User: What chemical problem does a binder face on NADH dehydrogenase [ubiquinone] 1 alpha subcomplex assembly factor 3 from Roseobacteraceae?

Target: MAREGQTMIGQGMQLNEVTFSEARPVDGYGPGFFRVGGVLHNGALLVTATRLSSWGGYEDSASLIALVGTVDVVFIGTGSEIAHIPTALRQKLEEAGLGVEVMNSPAACRTYNVLLSEGRRIALAVLPV

Starting minibinder: NPPPPLPPGAWRVTVLFPLGGRYWRLTVDFRDEEEMRRFVRLMRRLRELSDDPGPNFGIRVER

Modelled complex:
């Protein structure tokens, strides 16, 4: 058992204060809206470390493809419940070189905030609950 | 400051949480899946007890 000496568990633990000075986490949501950096936004939203805009939903692949080279993965939030996204949308994004992860919008927001805090290059494209 | 690379075969749990008006990120690596799962269950229970109504308490597991 490696735990009797110096172990990976002891060396593999870090606690860091996180500052979102330029990047803005999603700090709330409710029916039809999101709060980002303390500001309310109605409707579907597209967020990155440096960008915040309305998202046109599943038919708006263009806004996501424009992020190629600036993000590696897009998290798509499907609203209050997990749902399938159109195959054509996923295919377009993956063919452009973007990773695609799909989950319900609350989970997408939480995952986005964790990854943003790590400095990861990610986007959140999210439908309201 | 990015965390060190995850060793092959390990699990990393990252918890983002608010405390004292600030955000904190706790990263813990596990070699044992059962210990990792117990930690995740504990963190989920802490989130349920939190009065934080939104995405401010995040838990992510990676391999």
């Amino acid at each position: 058992m490696a735990r009797e000496g110096q172990t990976m568990i002891g060396q593999g633990m870090q606690l860091n204060e996180v500052t979102f000075s330029e990047a803005r986490p999603v700090d709330g949501y409710g029916p039809g809206f999101f709060r980002v950096g303390g500001v309310l936004h109605n409707g579907a939203l597209l967020v990155t470390a440096t960008r915040l805009s309305s998202w046109g939903g599943y038919e708006d692949s263009a806004s996501l493809i424009a992020l190629v080279g600036t993000v590696d993965v897009v998290f798509i939030g499907t609203g209050s419940e997990i749902a399938h996204i159109p195959t054509a949308l996923r295919q377009k994004l993956e063919e452009a070189g973007l990773g695609v992860e799909v989950m319900n919008s609350p989970a997408a927001c939480r995952t986005y905030n964790v990854l943003l805090s790590e400095g990861r290059r990610i986007a959140l494209a999210v439908l309201p609950v | 400051n990015p965390p060190p690379p995850l060793p092959p075969g390990a699990w990393r749990v990252t918890v983002l949480f608010p405390l004292g008006g600030r955000y904190w990120r706790l990263t813990v690596d596990f070699r044992d899946e059962e210990e990792m799962r117990r930690f995740v269950r504990l963190m989920r229970r802490l989130r349920e007890l939190s009065d934080d109504p939104g995405p401010n308490f995040g838990i992510r597991v990676e391999r």

Reply: It must satisfy an exposed strand's backbone while covering a helix that mixes greasy and charged side chains. Binder residues 23 to 29 pair with target Gly12 to Val18, while binder Thr14, Leu16 and Arg60 meet the helix around target Val114. All structures and binding outcomes here come from computational prediction, not measurement.

User: What does P55A do in the binder's loop?

Reply: It is predicted to strengthen binding and becomes the working design. Alanine keeps proline's contacts with target Val26, Tyr29, Cys109 and Arg110 and its backbone hydrogen bond to Asn113, but loses Asp27 and Gly28. Fewer contacts don't explain the gain; perhaps the loop settles better without proline's rigid ring.

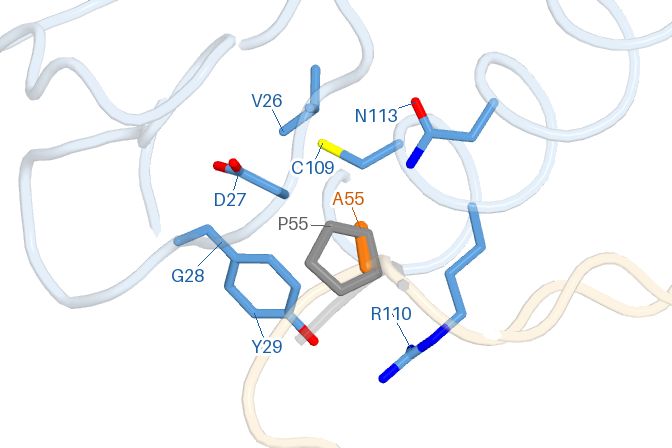
P55A near target Val26, Tyr29 and Arg110, with the old side chain gray, the new one orange and target residues blue. Here and below, any dashes link polar atoms that lie close in one sampled model; the description keeps to bonds found in a majority of the models.

User: And T14V, on the first strand?

Reply: Predicted binding is essentially unchanged. Valine still lies against target Val114 and replaces threonine's hydrogen bond to Glu118 with simple contact, so that hydroxyl seems dispensable. Thr14 stays.

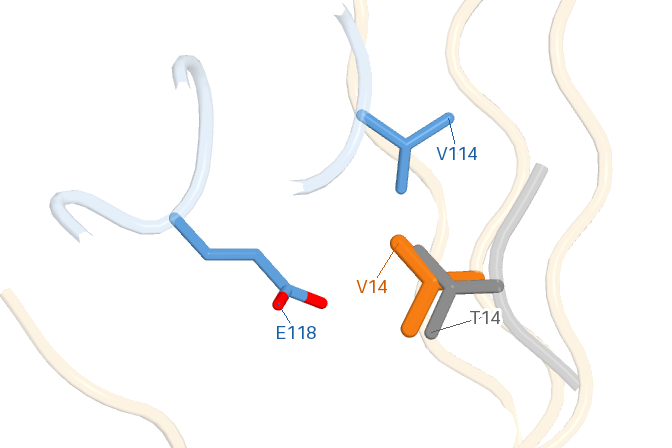
T14V beside target Val114 and Glu118.

User: What about P2A/R22K/R25H?

Reply: Together they are predicted to weaken binding and are dropped. Position 2 has no lasting contact either way, and binder Lys22 preserves the salt bridge to target Glu17. The shorter His25 keeps strand pairing but no longer reaches target Glu118 or the Ser117 backbone, a plausible but unisolated cause.

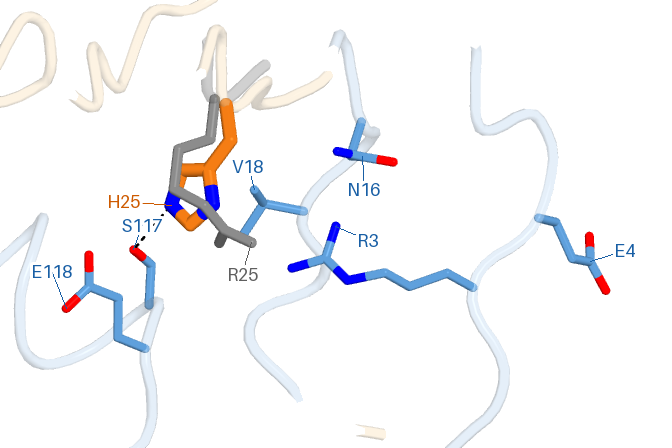
R25H near target Asn16, Val18, Ser117 and Glu118.

User: Does T27I matter, on the pairing strand?

Reply: It leaves predicted binding about level, so it isn't kept here. Both residues bond to target Gln14 through the backbone, which needs no particular side chain.

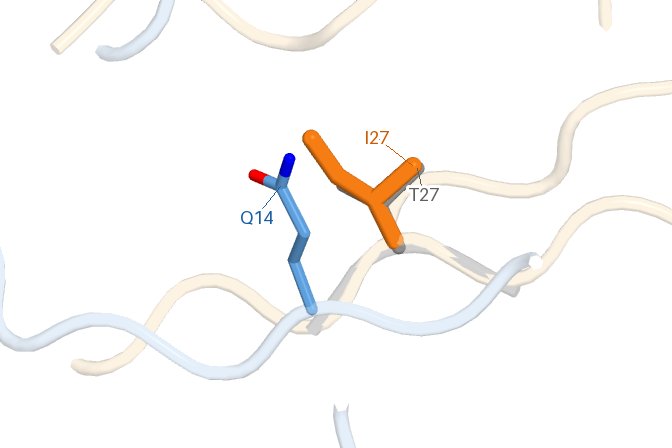
T27I opposite target Gln14.

User: N1H, at the amino terminus?

Reply: No real change in binding is predicted. Asparagine's hydrogen bond to target Gln6 gives way to histidine grazing Glu118, suggesting this end is a poor anchor. Asn1 remains.

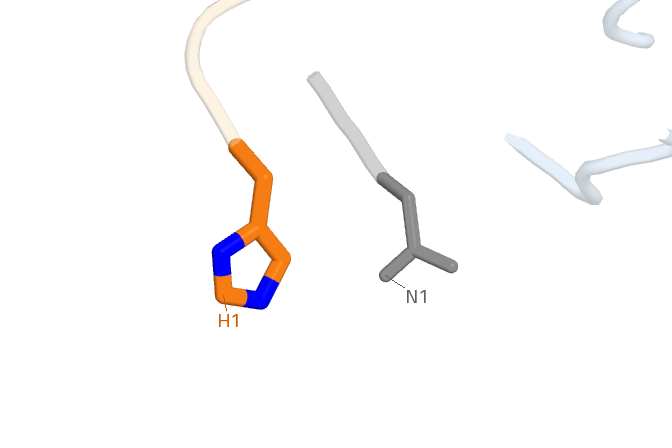
N1H, with the old binder laid onto the new pose and no target residue close enough to draw.

User: How does T27I/G54S/F57M fare?

Reply: This combination is predicted to strengthen binding and becomes the working design. Binder positions 54 and 57 both give up backbone hydrogen bonds to target Arg110; Ser54 now rests on target Gly28, and Met57 only brushes Arg110. Ile27 keeps its backbone pairing. Since T27I alone was neutral, a reshaped loop may be responsible, though neither loop mutation is isolated.

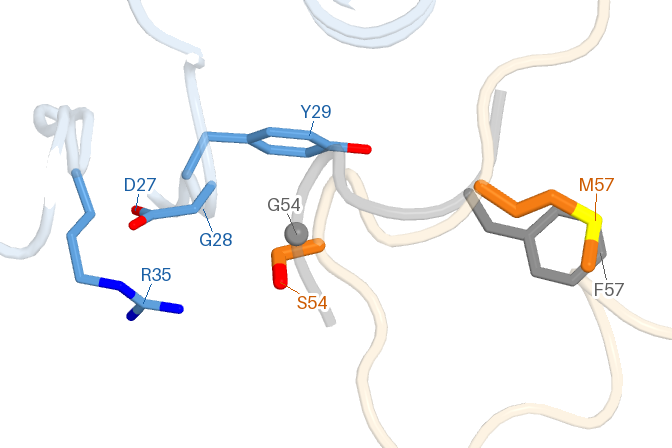
G54S and F57M near target Asp27, Gly28, Tyr29 and Arg35.

User: And N1S/T14R/I27H?

Reply: The model predicts much weaker binding, so these are discarded. Binder Arg14 gains a salt bridge to target Glu118 but leaves Val114, which both threonine and valine covered. His27 still pairs with target Gln14, and Ser1 makes only glancing contacts. An exposed ion pair may be poor compensation for lost nonpolar packing, but the other mutations could contribute.

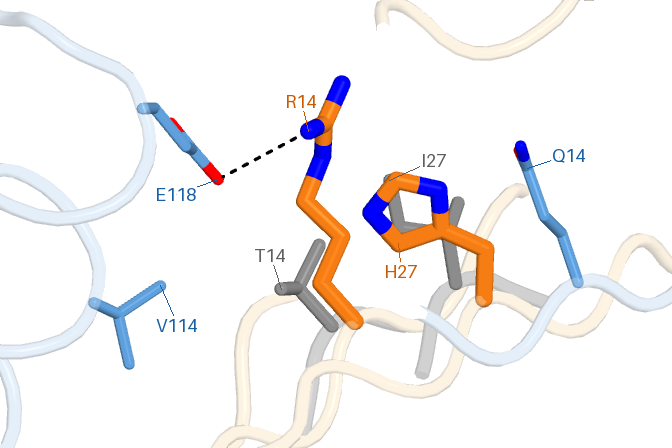
I27H and T14R near target Gln14, Val114 and Glu118.

User: What does P53T change in the loop?

Reply: Predicted binding hardly moves. Proline only grazes target Tyr29, whereas threonine, which has a backbone NH, forms a backbone hydrogen bond with it. That brings no clear benefit alone, and Pro53 stays for now.

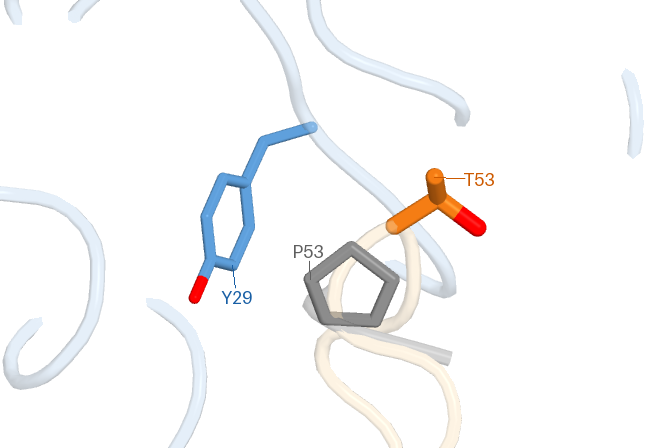
P53T beside target Tyr29.

User: What happens with P4D/L16I/W24Y?

Reply: They are predicted to weaken binding sharply and are set aside. No reliable pose emerges, so only the old contacts can guide us. Binder Pro4 touched target Gln14, Leu16 bridged target Val18 and the helix at Asn113, Val114 and Ser117, and Trp24 covered target Leu15 to Glu17. Earlier side-chain branching at 16 or a smaller ring at 24 could spoil that fit.

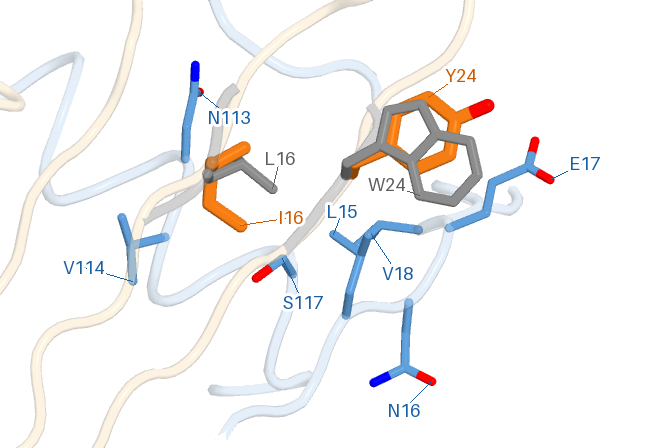
L16I and W24Y near target Leu15, Glu17, Val18 and Val114.

User: And L16A/R47K/M57K?

Reply: Again, predicted binding falls steeply, and the model cannot place the binder with confidence. Alanine would leave much of binder Leu16's space against the helix empty. Both lysines put positive charge at positions near target Arg110, though Arg47 was already positive. The causes can't be separated, and none is kept.

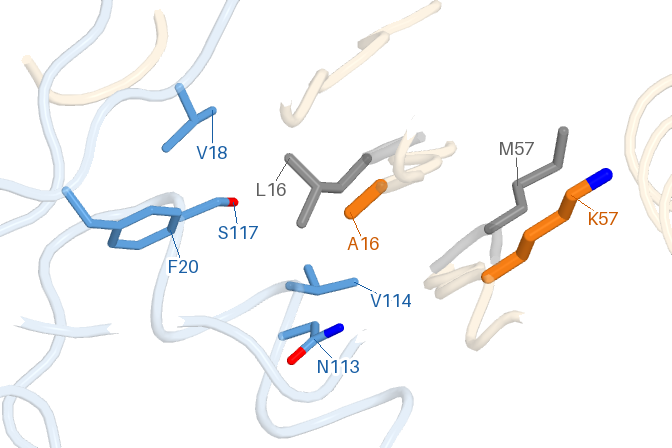
L16A and M57K with target Val18, Phe20, Asn113, Val114 and Ser117.

User: What about W24K alone?

Reply: That single mutation is predicted to weaken binding severely, leaving no trustworthy pose. Lysine might seem suited to target Glu17, but it cannot reproduce the broad ring lying across Leu15, Asn16 and Glu17. That surface apparently matters more than complementary charge, so Trp24 stays.

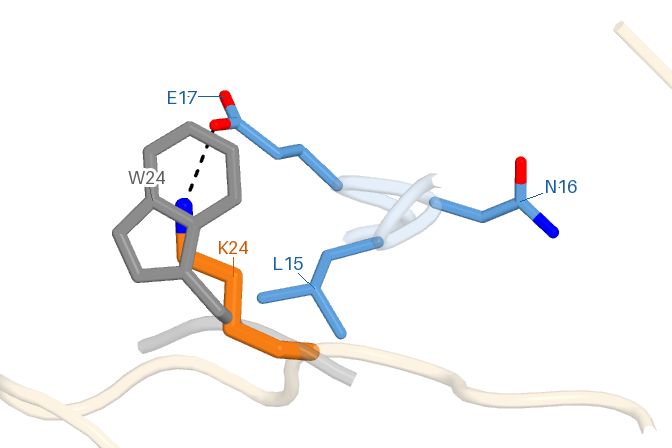
W24K opposite target Leu15, Asn16 and Glu17.

User: Does P2K make a difference?

Reply: Binding is predicted to stay much the same, and Pro2 is retained. Proline skims target Glu118, and lysine finds no steady partner, probably because the tail is mobile.

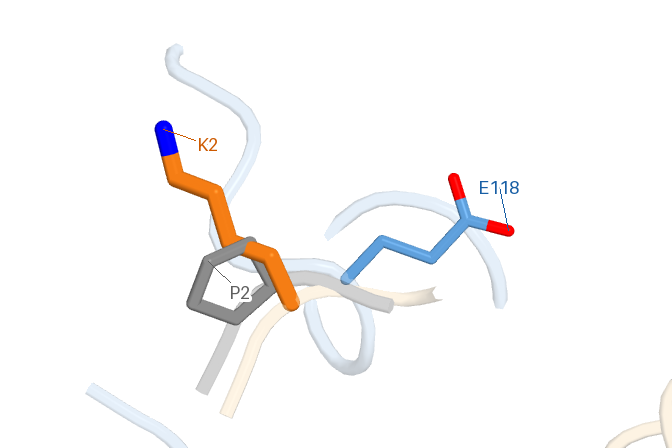
P2K with target Glu118.

User: How about P2N/Y23W/M57F?

Reply: This set is predicted to weaken binding and isn't adopted. Binder Trp23 keeps tyrosine's backbone bond to target Val18 and its packing on Phe20 and Pro25. Phe57 grazes target Arg110 as methionine did, while Asn2 and its neighbour Pro3 lose touch with target Glu118. These small shifts don't identify a cause.

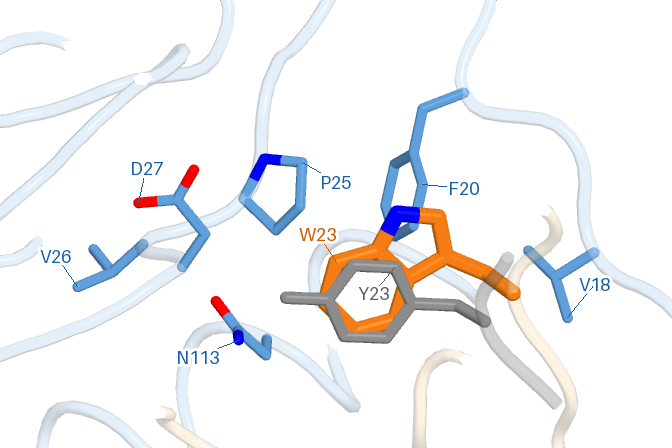
Y23W near target Val18, Phe20 and Pro25.

User: And R25N/L26E/D29N, along the pairing strand?

Reply: A large loss of binding is predicted, with no dependable pose, so all are dropped. Binder Arg25 reached target Ser117, Leu26 lay on target Met13 and Leu15, and Asp29 paired with target Gly12 through the backbone. Charge against that greasy pair and a shorter reach at 25 are both plausible liabilities.

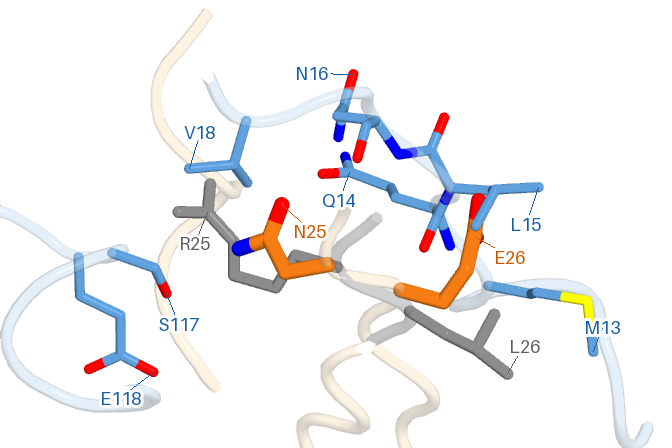
R25N and L26E, laid onto the earlier design's pose, near target Met13, Leu15 and Ser117.

User: What does Y23W/P53T/R60Y do?

Reply: It is predicted to strengthen binding and becomes the working design. Binder Tyr60 keeps arginine's contacts with target Val114 and Leu115, adds Thr111, and removes a positive charge near Arg120. Trp23 now also reaches target Asp27, and Thr53 bonds to the target Tyr29 backbone. P53T alone was neutral and Y23W appeared in a weaker design, so R60Y is an attractive explanation, but it is never tested alone.

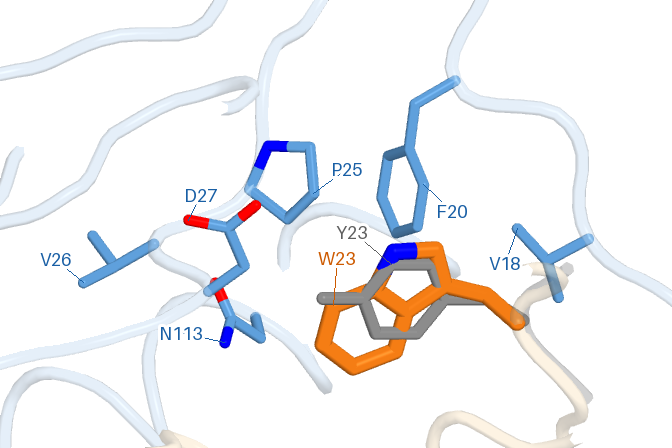
Y23W near target Val18, Phe20, Pro25 and Asp27.

User: And D52P, in the loop?

Reply: The prediction shows no appreciable change in binding. Aspartate has no stable target contact and proline just brushes target Tyr29, so this position seems peripheral. Asp52 stays.

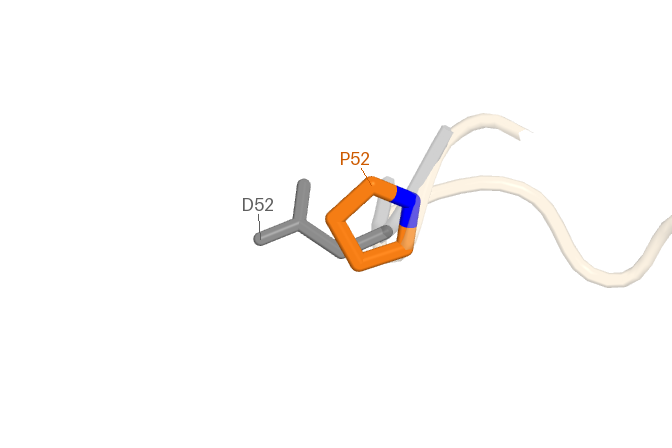
D52P, with no target residue close enough to draw.

User: What about W24H/F30Y/R47E?

Reply: These are predicted to weaken binding greatly and aren't kept. Binder Glu47 turns a like-charge encounter with target Arg110 into a salt bridge, and position 30 stays off the interface. But His24 touches only target Glu17, abandoning Leu15 and Asn16. Given W24K, losing tryptophan is the likeliest cause, and it could mask any benefit from Glu47.

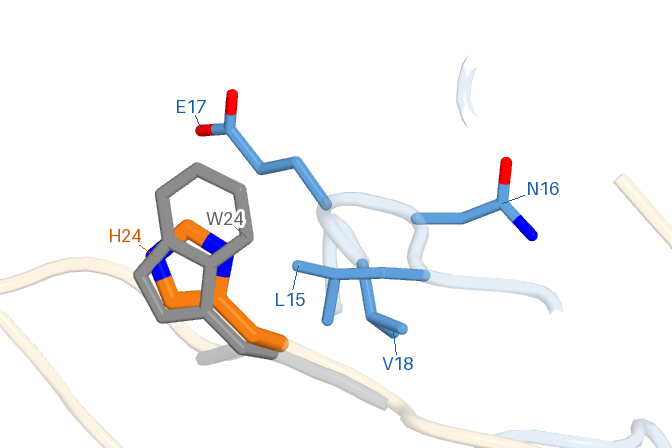
W24H opposite target Leu15, Asn16, Glu17 and Val18.

User: Which design is best overall?

Reply: The one carrying Y23W/T27I/P53T/G54S/P55A/F57M/R60Y, which has a confidently modelled interface and is predicted to bind far more strongly than the start.

Its sequence: NPPPPLPPGAWRVTVLFPLGGRWWRLIVDFRDEEEMRRFVRLMRRLRELSDDTSANMGIYVER

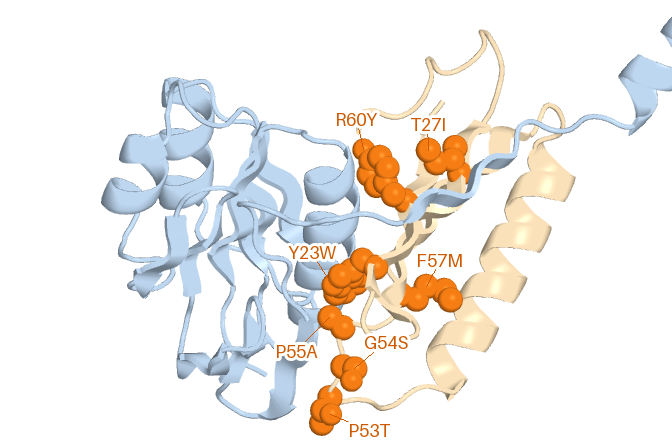
The final complex, with the target pale blue, the binder pale orange and side chains that differ from the start as orange spheres.

User: So what does this target want from a binder?

Reply: The predictions favor a strand paired with target Gly12 to Val18 and backed by nonpolar packing. The clearest preference is tryptophan at binder position 24, over target Leu15. With less certainty, they favor binder Leu16 against the helix, Leu26 on the target strand, a long Arg25 reaching target Ser117, and threonine or valine at 14 over target Val114. Aromatic residues fit at binder 23, beside target Phe20, and at 60, beside target Leu115. In the loop, alanine is preferred to proline at 55.

Avoid shrinking the large anchors or trading their packing for charge: new salt bridges to target Glu118 and Arg110 did not rescue designs that gave up nonpolar contact. Single mutations at binder positions 1, 2, 27, 52 and 53 made little predicted difference.